# Editing a Nanobody Against a 4Fe-4S Dicluster Domain Protein

The target was a 4Fe-4S dicluster domain-containing protein from Bacillota.

Target sequence: MDIKQEKPLTEKTEKPHPLSAMPKSKHIVVDTEACGGCLTCEFACSARHFEGVCNADYSAIQIGADMLDYHFDAAVCRQCRSASCVAVCKKGALKFDEHTGARYVDKELCIGCGLCVKACPFSDEKNPLIRRVRIGKKQVIVKCDLCHGFEDGPLCIKICPKQAVSLK

Starting nanobody, numbered sequentially from its first residue: EVQLVESGGGLVQAGGSLRLSCAASGFTSSIYGMYWYRQAPGKEREWVAAIPITGIPQYADSVKGRFTISRDNSKNTVYLQMNSLKPEDTAVYYCNVEEYTKSQDEIDYWGQGTQVTVSS

Predicted complex (target, then binder):
């Protein structure tokens, strides 16, 4: 008997949703009616992911203002099922974390080329969900990863004084 | 009211081709993702292909090089061109559409399915 032929079978139904094999992920959502524009979420995101540096440009979540209505806009990655950024990455640096559902950038594999930035259908200069940012001498891809490396989950949700940030 | 209408299924000999269509109507917001899934007798539904509104088409390994997904955004219609069909492609094919709302919710809609049968 060939032992390799008796390896455990891959269970296609381990997730209890037989209607979809391309799973939906939760993503960060900002209640723009509740948001006060303080930018605490941006500085928390920057500090967590970039060794304590508080620079809004390093934040994956970006808050903009609508001066006419006193409303704030939010740009943050939607963790898409059909993630174009993952598909276009030639270095395999964009990965999927099964625990959080995040499509995240592996900093050790990423070369900063920006193909993923160009590929995102929701992201542009007015609505920057994914960006290429110079940090020191490197080009770094900044994109929400649901804080996948942190056991306490997304910091932007915990720190928002208006409780305007949630996971949907 | 949102409606999805699949068409183009049928019986075809192995090696043949079929083109499936799914017309989506009744949406009040932008359609983001359009997908094809299939379910063979006695098996679970599996993903076949995806095309986001302005992204790169993606395919399951079992159909790469044989199937092509495309969309016509002016008609909110997604197509699946199936070439070099094999008996194992026999299944009910389902259209799945993802709507992006103002509240940043993603809502899924499913078609009723169209039968594809590939005879040897």
């Amino acid at each position: 008997m060939d032992i390799k032929q008796e390896k455990p079978l891959t269970e296609k139904t381990e997730k209890p949703h037989p209607l979809s094999a391309m799973p939906k992920s939760k993503h960060i959502v900002v209640d723009t009616e509740a948001c006060g524009g303080c930018l605490t979420c941006e500085f928390a995101c920057s500090a967590r992911h970039f060794e304590g540096v508080c620079n809004a440009d390093y934040s994956a979540i970006q808050i903009g203002a609508d001066m006419l209505d006193y409303h704030f806009d939010a740009a943050v990655c939607r963790q898409c099922r059909s993630a174009s950024c993952v598909a276009v990455c030639k270095k395999g640096a964009l990965k999927f974390d099964e625990h959080t559902g995040a499509r995240y950038v592996d900093k050790e594999l990423c070369i900063g080329c920006g193909l993923c930035v160009k590929a995102c259908p929701f992201s542009d200069e007015k609505n920057p969900l994914i960006r290429r940012v110079r940090i020191g001498k490197k080009q770094v891809i900044v994109k929400c990863d649901l804080c996948h490396g942190f056991e306490d989950g997304p910091l932007c949700i915990k720190i928002c004084p208006k409780q305007a940030v949630s996971l949907k | 009211e949102v409606q999805l209408v699949e068409s183009g299924g049928g019986l075809v000999q192995a090696g043949g081709s079929l083109r499936l269509s799914c017309a989506a109507s009744g949406f009040t917001s932008s359609i983001y993702g359009m997908y094809w899934y299939r379910q063979a007798p006695g098996k679970e539904r599996e993903w076949v292909a995806a095309i986001p509104i302005t992204g790169i088409p993606q395919y399951a390994d079992s159909v790469k090089g044989r199937f092509t997904i495309s969309r016509d955004n002016s008609k909110n219609t997604v197509y699946l061109q199936m070439n070099s069909l094999k008996p194992e492609d026999t299944a009910v094919y389902y259209c799945n559409v993802e709507e992006y709302t103002k509240s940043q919710d993603e809502i899924d809609y499913w078609g009723q399915g169209t039968q594809v049968t590939v005879s040897s």

Every structure and every effect on binding described here was computed by a model, not measured.

## 1. Thr54His

The first edit was Thr54His, in CDR2 of the nanobody. In the parent, here the starting design, Thr54 made only light contact with the target's Ala119 and Pro121.

Incorporating Thr54His was predicted to reduce affinity by a large margin, so the parent stayed as it was. The model could not place the mutant reliably on the target. With no dependable contacts for His54, the loss has no clear structural explanation.

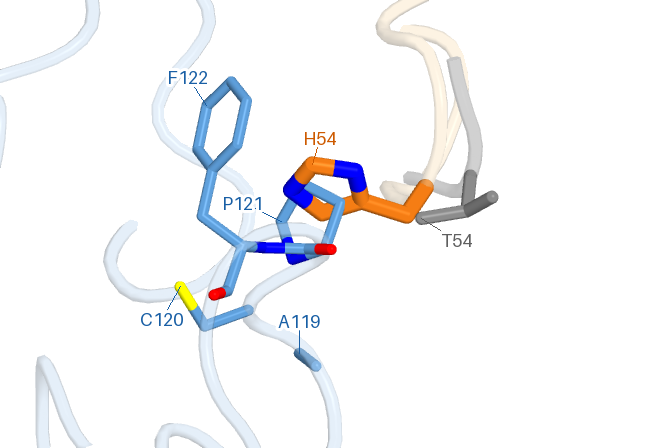
Close-up of Thr54His, laid onto the earlier design's pose, near target residues Ala119, Cys120, Pro121 and Phe122 (old side chain gray, new one orange, target blue). Here and below, any dashes link polar atoms that lie close in one sampled model; the discussion ignores those that don't recur across predictions.

## 2. Tyr100Phe

This edit, Tyr100Phe, removed one hydroxyl group from CDR3. Tyr100 had rested against the target's Arg78.

Predicted binding after Tyr100Phe was about the same, and the parent was kept. Phe100 still lay against Arg78. The aromatic ring was probably the useful part of this side chain, with the hydroxyl adding little.

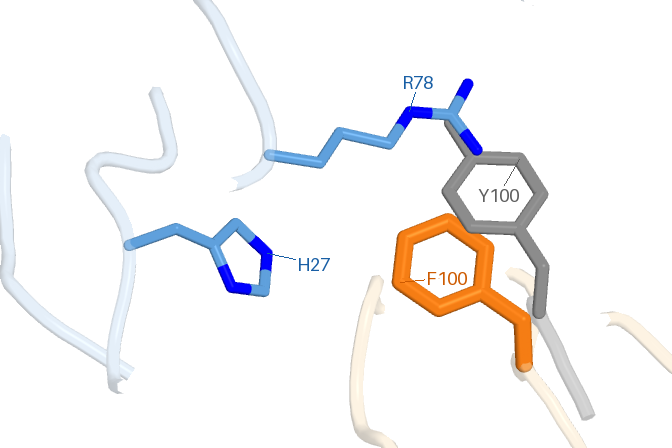
Close-up of Tyr100Phe with target residues His27 and Arg78.

## 3. Glu98Phe and Asp105Tyr

Two CDR3 edits were made together: Glu98Phe and Asp105Tyr. In the parent, Glu98 formed a salt bridge with the target's Arg81, and Asp105 formed one with the target's Lys168.

Next to the parent, the double mutant was predicted to bind the target far worse, and it was dropped. Neither new side chain had a trustworthy position. Each edit replaced a negative charge facing a positive one with an uncharged ring, which may account for the loss. The pair does not show which edit mattered more.

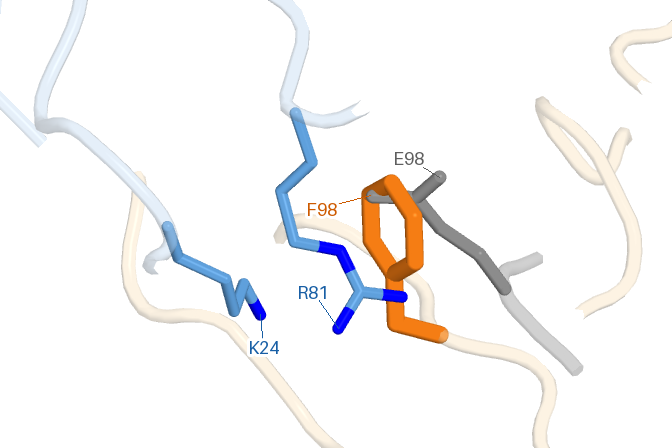
Close-up of Glu98Phe, laid onto the earlier design's pose, with target residues Lys24 and Arg81.

## 4. Gln104Asp

The edit was Gln104Asp, in CDR3. Gln104 had packed against the target's Val29.

Substitution Gln104Asp; predicted standing against the parent: worse. The parent was unchanged. The binder shifted on the target, and Asp104 made only slight contact with His27 and Val29. A shorter, charged side chain probably suits a hydrophobic valine less well than glutamine does.

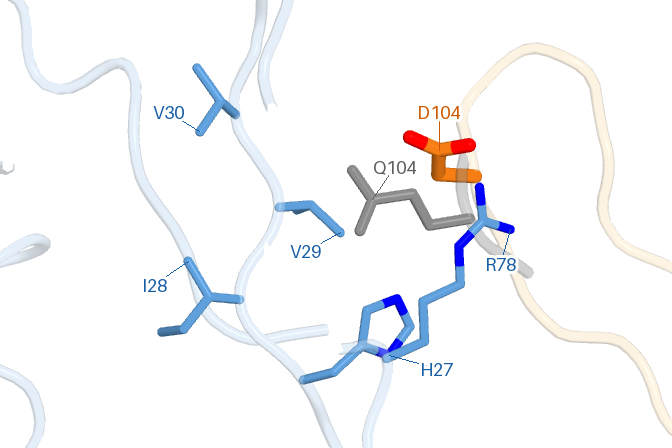
Close-up of Gln104Asp with target residues His27, Ile28, Val29, Val30 and Arg78.

## 5. Tyr35Asp

The edit was Tyr35Asp, in CDR1. Tyr35 had packed against the target's Arg81 and Ser82 and had hydrogen-bonded to Ser82.

Mutant Tyr35Asp. Predicted affinity for the target: much worsened. The parent stayed in place. No reliable placement emerged for the mutant. A likely reason is the loss of the large aromatic surface, which a small acidic side chain cannot replace.

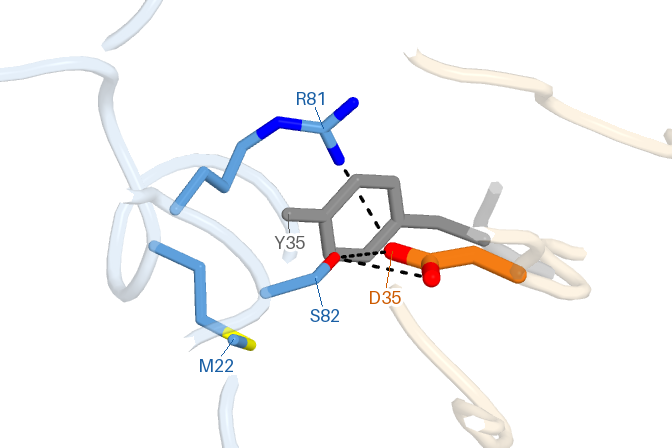
Close-up of Tyr35Asp with target residues Met22, Arg81 and Ser82.

## 6. Gly33Ala and Pro52Asp

Two edits were combined: Gly33Ala in CDR1 and Pro52Asp in CDR2. Gly33 had no steady contact with the target, and Pro52 only grazed Ser82 and Ser84.

Incorporating Gly33Ala and Pro52Asp was predicted to boost affinity, and the double mutant became the new parent. Ala33 touched Ser82 lightly, while Asp52 hydrogen-bonded to Ser84. Nearby, Tyr35 moved its hydrogen bond from the side chain of Ser82 to its backbone, and Ile56 gained packing on Ser84 and Ala119. The new polar contact at Ser84 may have helped, but the two edits were not separated.

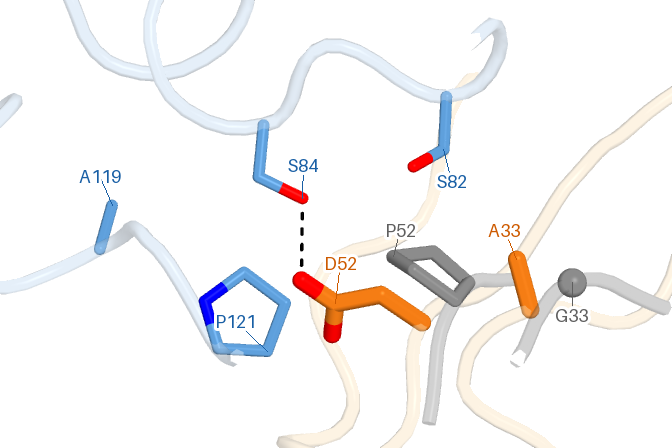
Close-up of Pro52Asp and Gly33Ala with target residues Ser82, Ser84, Ala119 and Pro121.

## 7. Gln104Asn and Glu106Arg

Both edits were in CDR3: Gln104Asn and Glu106Arg. In the new parent, Gln104 packed on the target's Val29 and hydrogen-bonded to His27 through its own backbone. Glu106 rested against His27.

Predicted binding after this pair of edits was weaker, so the parent did not change. Asn104 kept the backbone bond to His27 and gained contacts with Arg78 and the backbone of Ile28, but lost Val29. Arg106 hydrogen-bonded to His27 and to the backbones of Ser25, Arg78 and Gln79. Meanwhile Ile56 lost its packing on Ser84, Val88 and Ala119. That lost hydrophobic contact may have outweighed the polar gains.

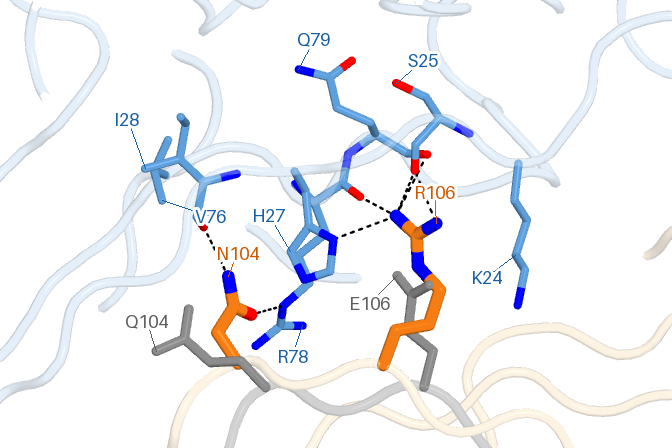
Close-up of Gln104Asn and Glu106Arg with target residues Lys24, Ser25, His27, Ile28, Val76, Arg78 and Gln79.

## 8. Ala33Glu and Gln104Asn

The edits were Ala33Glu in CDR1 and, again, Gln104Asn in CDR3. Ala33 made slight contact with the target's Ser82. Gln104 still packed on Val29 and held His27 through its backbone.

Next to the parent, this double mutant was predicted to bind the target far worse, and it was not carried forward. Neither new residue could be placed with confidence. The larger, charged Glu33 may fit poorly where alanine sat, but the pair does not isolate its effect.

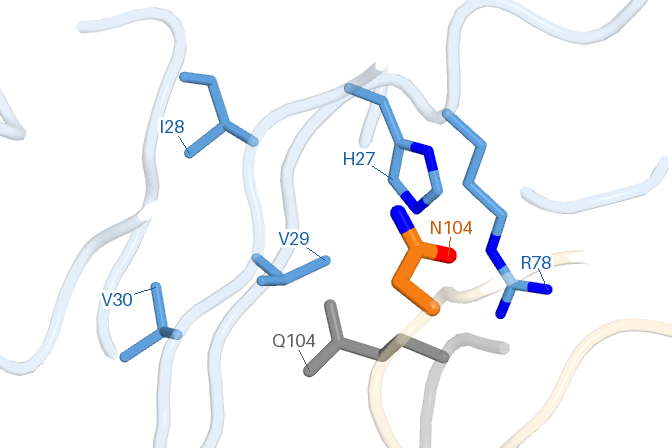
Close-up of Gln104Asn, laid onto the earlier design's pose, with target residues His27, Ile28, Val29, Val30 and Arg78.

## 9. Ile56Ser

The edit was Ile56Ser, in CDR2. Ile56 had packed against Ser84, Val88 and Ala119 of the target.

Substitution Ile56Ser; predicted standing against the parent: worse. The parent remained. Ser56 had no steady contact with the target. Tyr32 gained packing on Cys80, and Tyr35 returned its hydrogen bond to the side chain of Ser82. The likely cost was hydrophobic contact, which a small polar side chain could not supply.

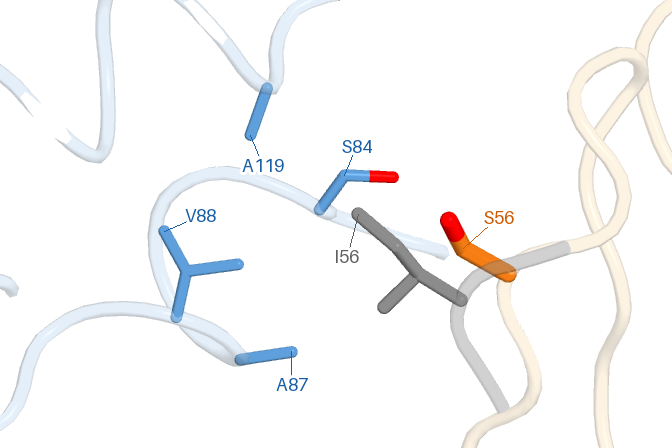
Close-up of Ile56Ser with target residues Ser84, Ala87, Val88 and Ala119.

## 10. Thr54Lys and Glu106Arg

Here Thr54Lys in CDR2 was joined with Glu106Arg in CDR3. Thr54 only brushed the target's Pro121, and Glu106 lay against His27.

Mutant Thr54Lys with Glu106Arg. Predicted affinity for the target: improved. It became the new parent. Lys54 hydrogen-bonded to the backbones of Lys118 and Cys120 and packed on Pro121. Arg106 kept its packing on His27 and added hydrogen bonds to His27 and the backbone of Ser25. Two long, polar side chains probably reached partners that the old ones did not, though their shares cannot be divided.

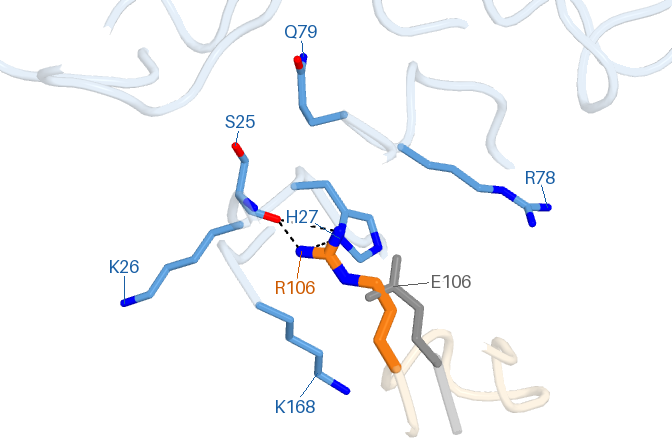
Close-up of Glu106Arg with target residues Ser25, Lys26, His27, Arg78, Gln79 and Lys168.

## 11. Asp52Asn and Ile56Phe

Both edits were in CDR2: Asp52Asn and Ile56Phe. Asp52 hydrogen-bonded to the target's Ser84, and Ile56 packed on Ser84, Val88 and Ala119.

Incorporating Asp52Asn and Ile56Phe was predicted to leave affinity about the same, and the parent was retained. Asn52 kept the bond to Ser84, added one to the backbone of Ala119 and touched Pro121. Phe56 held Val88 and Ala119 but lost Ser84. Ile53 and Lys54 gained contacts, while Gln58 lost its packing on Met22. Gains and losses may simply have balanced.

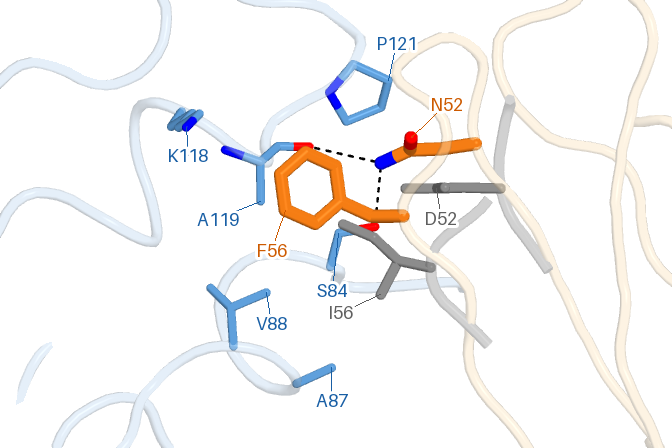
Close-up of Ile56Phe and Asp52Asn with target residues Ser84, Ala87, Val88, Lys118, Ala119 and Pro121.

## 12. Asp52Glu

The edit was Asp52Glu, which kept the charge and lengthened the side chain. Asp52 hydrogen-bonded to the target's Ser84.

Predicted binding after Asp52Glu was weaker, and the parent stayed. Yet Glu52 kept the bond to Ser84 and even packed on Pro121. The contacts do not explain the loss.

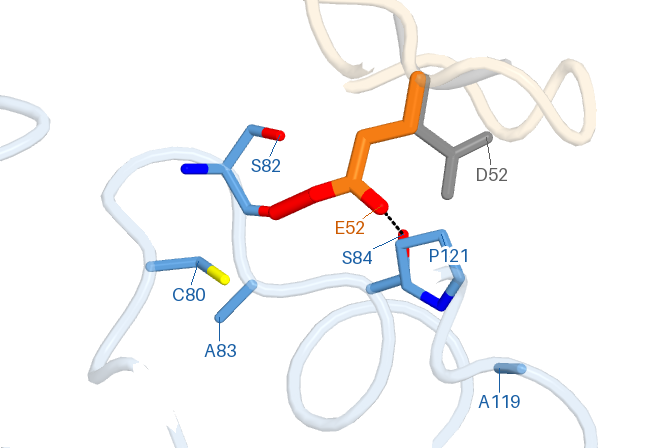
Close-up of Asp52Glu with target residues Cys80, Ser82, Ala83, Ser84, Ala119 and Pro121.

## 13. Asp52Ile

The edit at the same position was now Asp52Ile, a hydrophobic replacement for the residue that hydrogen-bonded to Ser84.

Next to the parent, the Asp52Ile mutant was predicted to bind the target worse, and it was set aside. Ile52 packed on Cys80 and Phe122 instead. Tyr35 lost its bond to the backbone of Ser82, and Lys54 lost the one to the backbone of Lys118. Tyr32 exchanged Pro121 for Arg78 and Cys80. Isoleucine's side chain cannot hydrogen-bond to Ser84, and its new hydrophobic contacts apparently did not compensate.

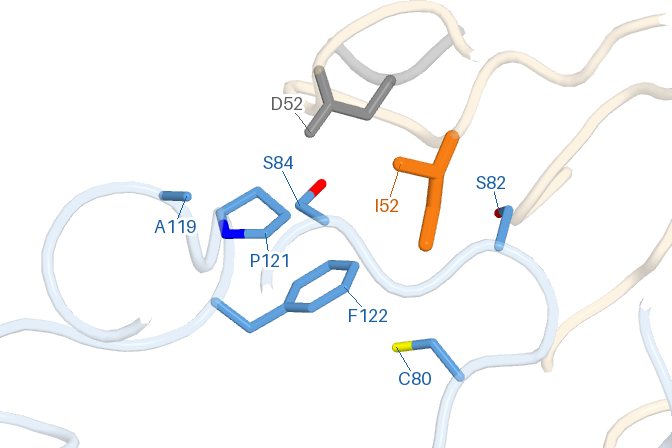
Close-up of Asp52Ile with target residues Cys80, Ser82, Ser84, Ala119, Pro121 and Phe122.

## 14. Tyr32Phe and Tyr35Thr

Two CDR1 edits were made together: Tyr32Phe and Tyr35Thr. Tyr32 packed on the target's Pro121 and Phe122. Tyr35 packed on Arg81 and Ser82 and hydrogen-bonded to the backbone of Ser82.

Substitution set Tyr32Phe, Tyr35Thr; predicted standing against the parent: far worse. The parent was unchanged. The binder shifted on the target. Phe32 kept only Phe122, and Thr35 just grazed Ser82. Tyr37 and Asn96 lost hydrogen bonds to Arg81. Threonine's lack of an aromatic ring may be the main problem, but the edits were not tested apart.

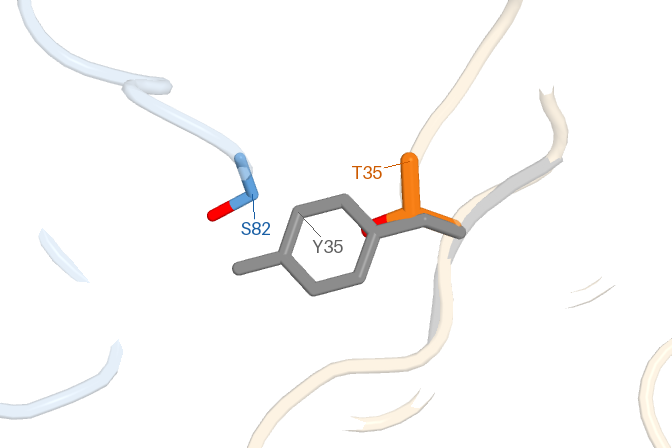
Close-up of Tyr35Thr, with the old binder laid onto the new pose, near target residue Ser82.

## 15. Gln104Met

The edit was Gln104Met, in CDR3. Gln104 packed on the target's Val29.

Mutant Gln104Met. Predicted affinity for the target: improved. It became the new parent. Met104 packed on both Val29 and Arg78, and its backbone hydrogen-bonded to His27. Glu98 lost its packing on Arg81. A hydrophobic side chain probably suits Val29 better than a polar one.

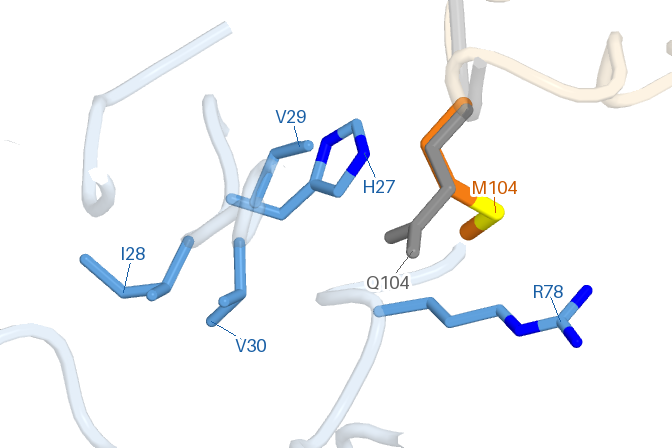
Close-up of Gln104Met with target residues His27, Ile28, Val29, Val30 and Arg78.

## 16. Asp52Gly and Tyr100Glu

The edits were Asp52Gly in CDR2 and Tyr100Glu in CDR3. Asp52 hydrogen-bonded to Ser84 of the target, and Tyr100 packed on Arg78 and Phe122.

Incorporating Asp52Gly and Tyr100Glu was predicted to reduce affinity, so the parent was kept. Glu100 formed a salt bridge with Arg78, and the backbone of Gly52 hydrogen-bonded to Ser82. However, Ile56 lost Val88 and Ala119, and Gln58 lost its bond to the backbone of Ser82. The new charge pair apparently did not make up for the lost contacts, whichever edit caused them.

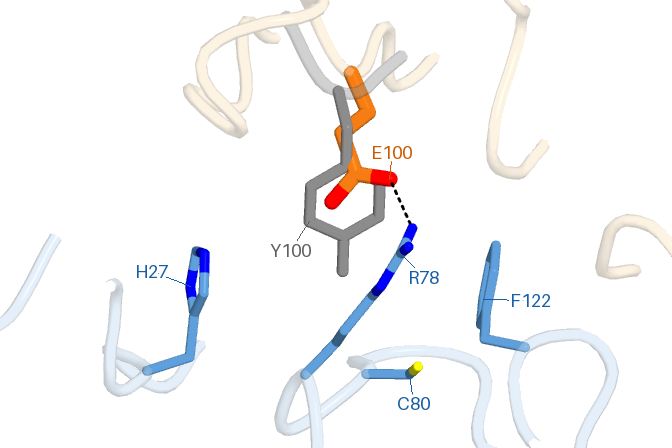
Close-up of Tyr100Glu with target residues His27, Arg78, Cys80 and Phe122.

## 17. Asp52Gly and Asp108Tyr

Asp52Gly appeared again, this time with Asp108Tyr in CDR3. Asp52 held Ser84 by a hydrogen bond, and Asp108 formed a salt bridge with the target's Arg81.

Predicted binding after Asp52Gly and Asp108Tyr was far weaker, and the parent stood. The binder settled in a different pose. Tyr108 packed on Arg81 and hydrogen-bonded to its backbone, while Gly52 barely met Pro121. Losing the negative charge opposite Arg81 may have been costly, though the glycine edit clouds the comparison.

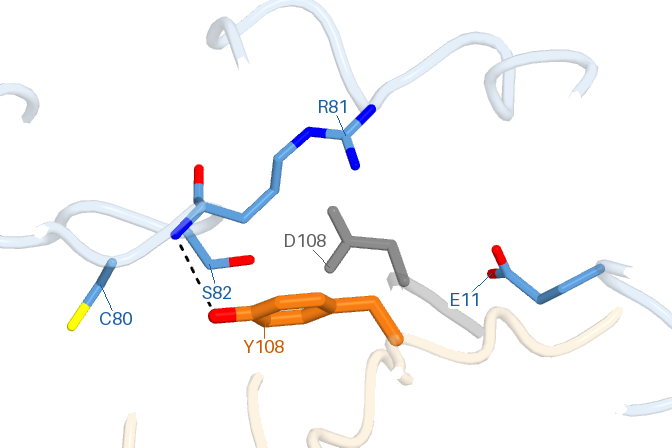
Close-up of Asp108Tyr, with the old binder laid onto the new pose, near target residues Glu11, Cys80, Arg81 and Ser82.

## 18. Asp52Pro and Arg106Glu

These edits, Asp52Pro and Arg106Glu, restored the starting residues at both positions. Asp52 hydrogen-bonded to the target's Ser84. Arg106 hydrogen-bonded to His27 and to the backbones of Ser25 and Arg78, and packed on His27.

Next to the parent, the double mutant was predicted to bind the target far worse, and the parent was retained. Pro52 only skimmed Ser82 and Ser84. Glu106 made a salt bridge with Lys24 and still touched His27. Tyr35 and Lys54 each lost a hydrogen bond to the target's backbone. One new salt bridge probably could not replace the several hydrogen bonds that disappeared.

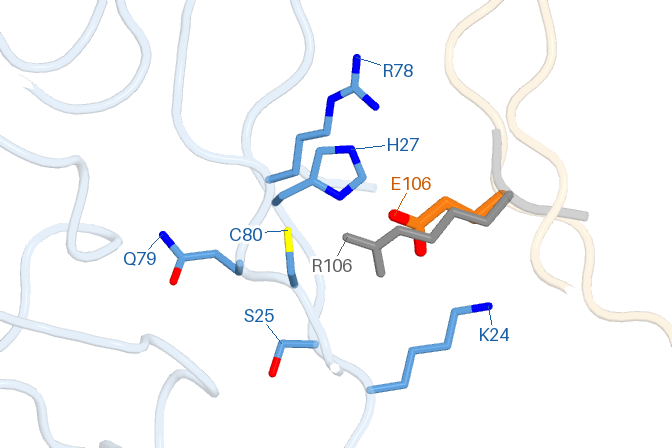
Close-up of Arg106Glu with target residues Lys24, Ser25, His27, Arg78, Gln79 and Cys80.

## The Final Design

The best design overall was the Gln104Met mutant, which also carried Gly33Ala, Pro52Asp, Thr54Lys and Glu106Arg. It was predicted to bind far better than the starting nanobody.

Final sequence: EVQLVESGGGLVQAGGSLRLSCAASGFTSSIYAMYWYRQAPGKEREWVAAIDIKGIPQYADSVKGRFTISRDNSKNTVYLQMNSLKPEDTAVYYCNVEEYTKSMDRIDYWGQGTQVTVSS

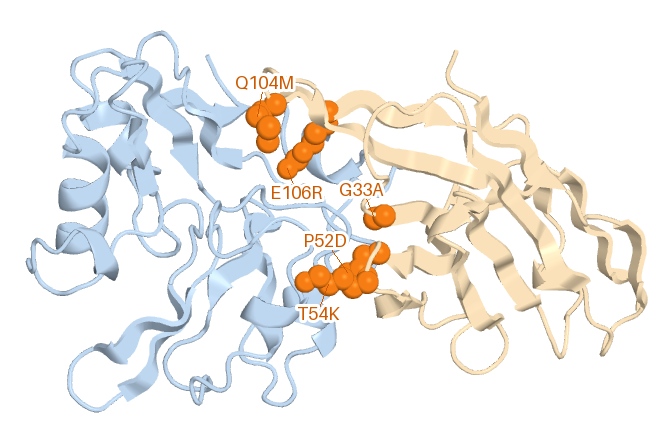
The whole final complex, target pale blue and binder pale orange, with the side chains that differ from the start shown as orange spheres.

## What This Target Wants from a Binder

The predictions favored an aromatic residue at position 35, against the target's Arg81 and Ser82; aspartate there was far worse, and threonine was too, in company with Tyr32Phe. Position 100 tolerated either tyrosine or phenylalanine beside Arg78, while glutamate fared worse in a pair.

In CDR2, position 52 favored a short side chain able to hydrogen-bond to Ser84. Aspartate served well, and asparagine held level alongside Ile56Phe. Glutamate and isoleucine were worse. Position 56 favored a hydrophobic side chain near Val88 and Ala119, not serine. At position 54, lysine accompanied a gain, whereas histidine was strongly disfavored.

In CDR3, position 104 favored methionine against Val29 over glutamine or aspartate. Arginine at 106 reached His27 and nearby backbone, but it was always tested with a partner, once in a weaker mutant. The acids at 98, 105 and 108 faced Arg81 or Lys168 in the starting design. Replacing them with aromatic residues coincided with large predicted losses, always in pairs, so keeping them is the cautious choice.

The broad advice is to match positive target residues with acids or aromatic rings, cover Val29 and Val88 with hydrophobic side chains, and avoid trading an established contact for a new one on the strength of charge alone.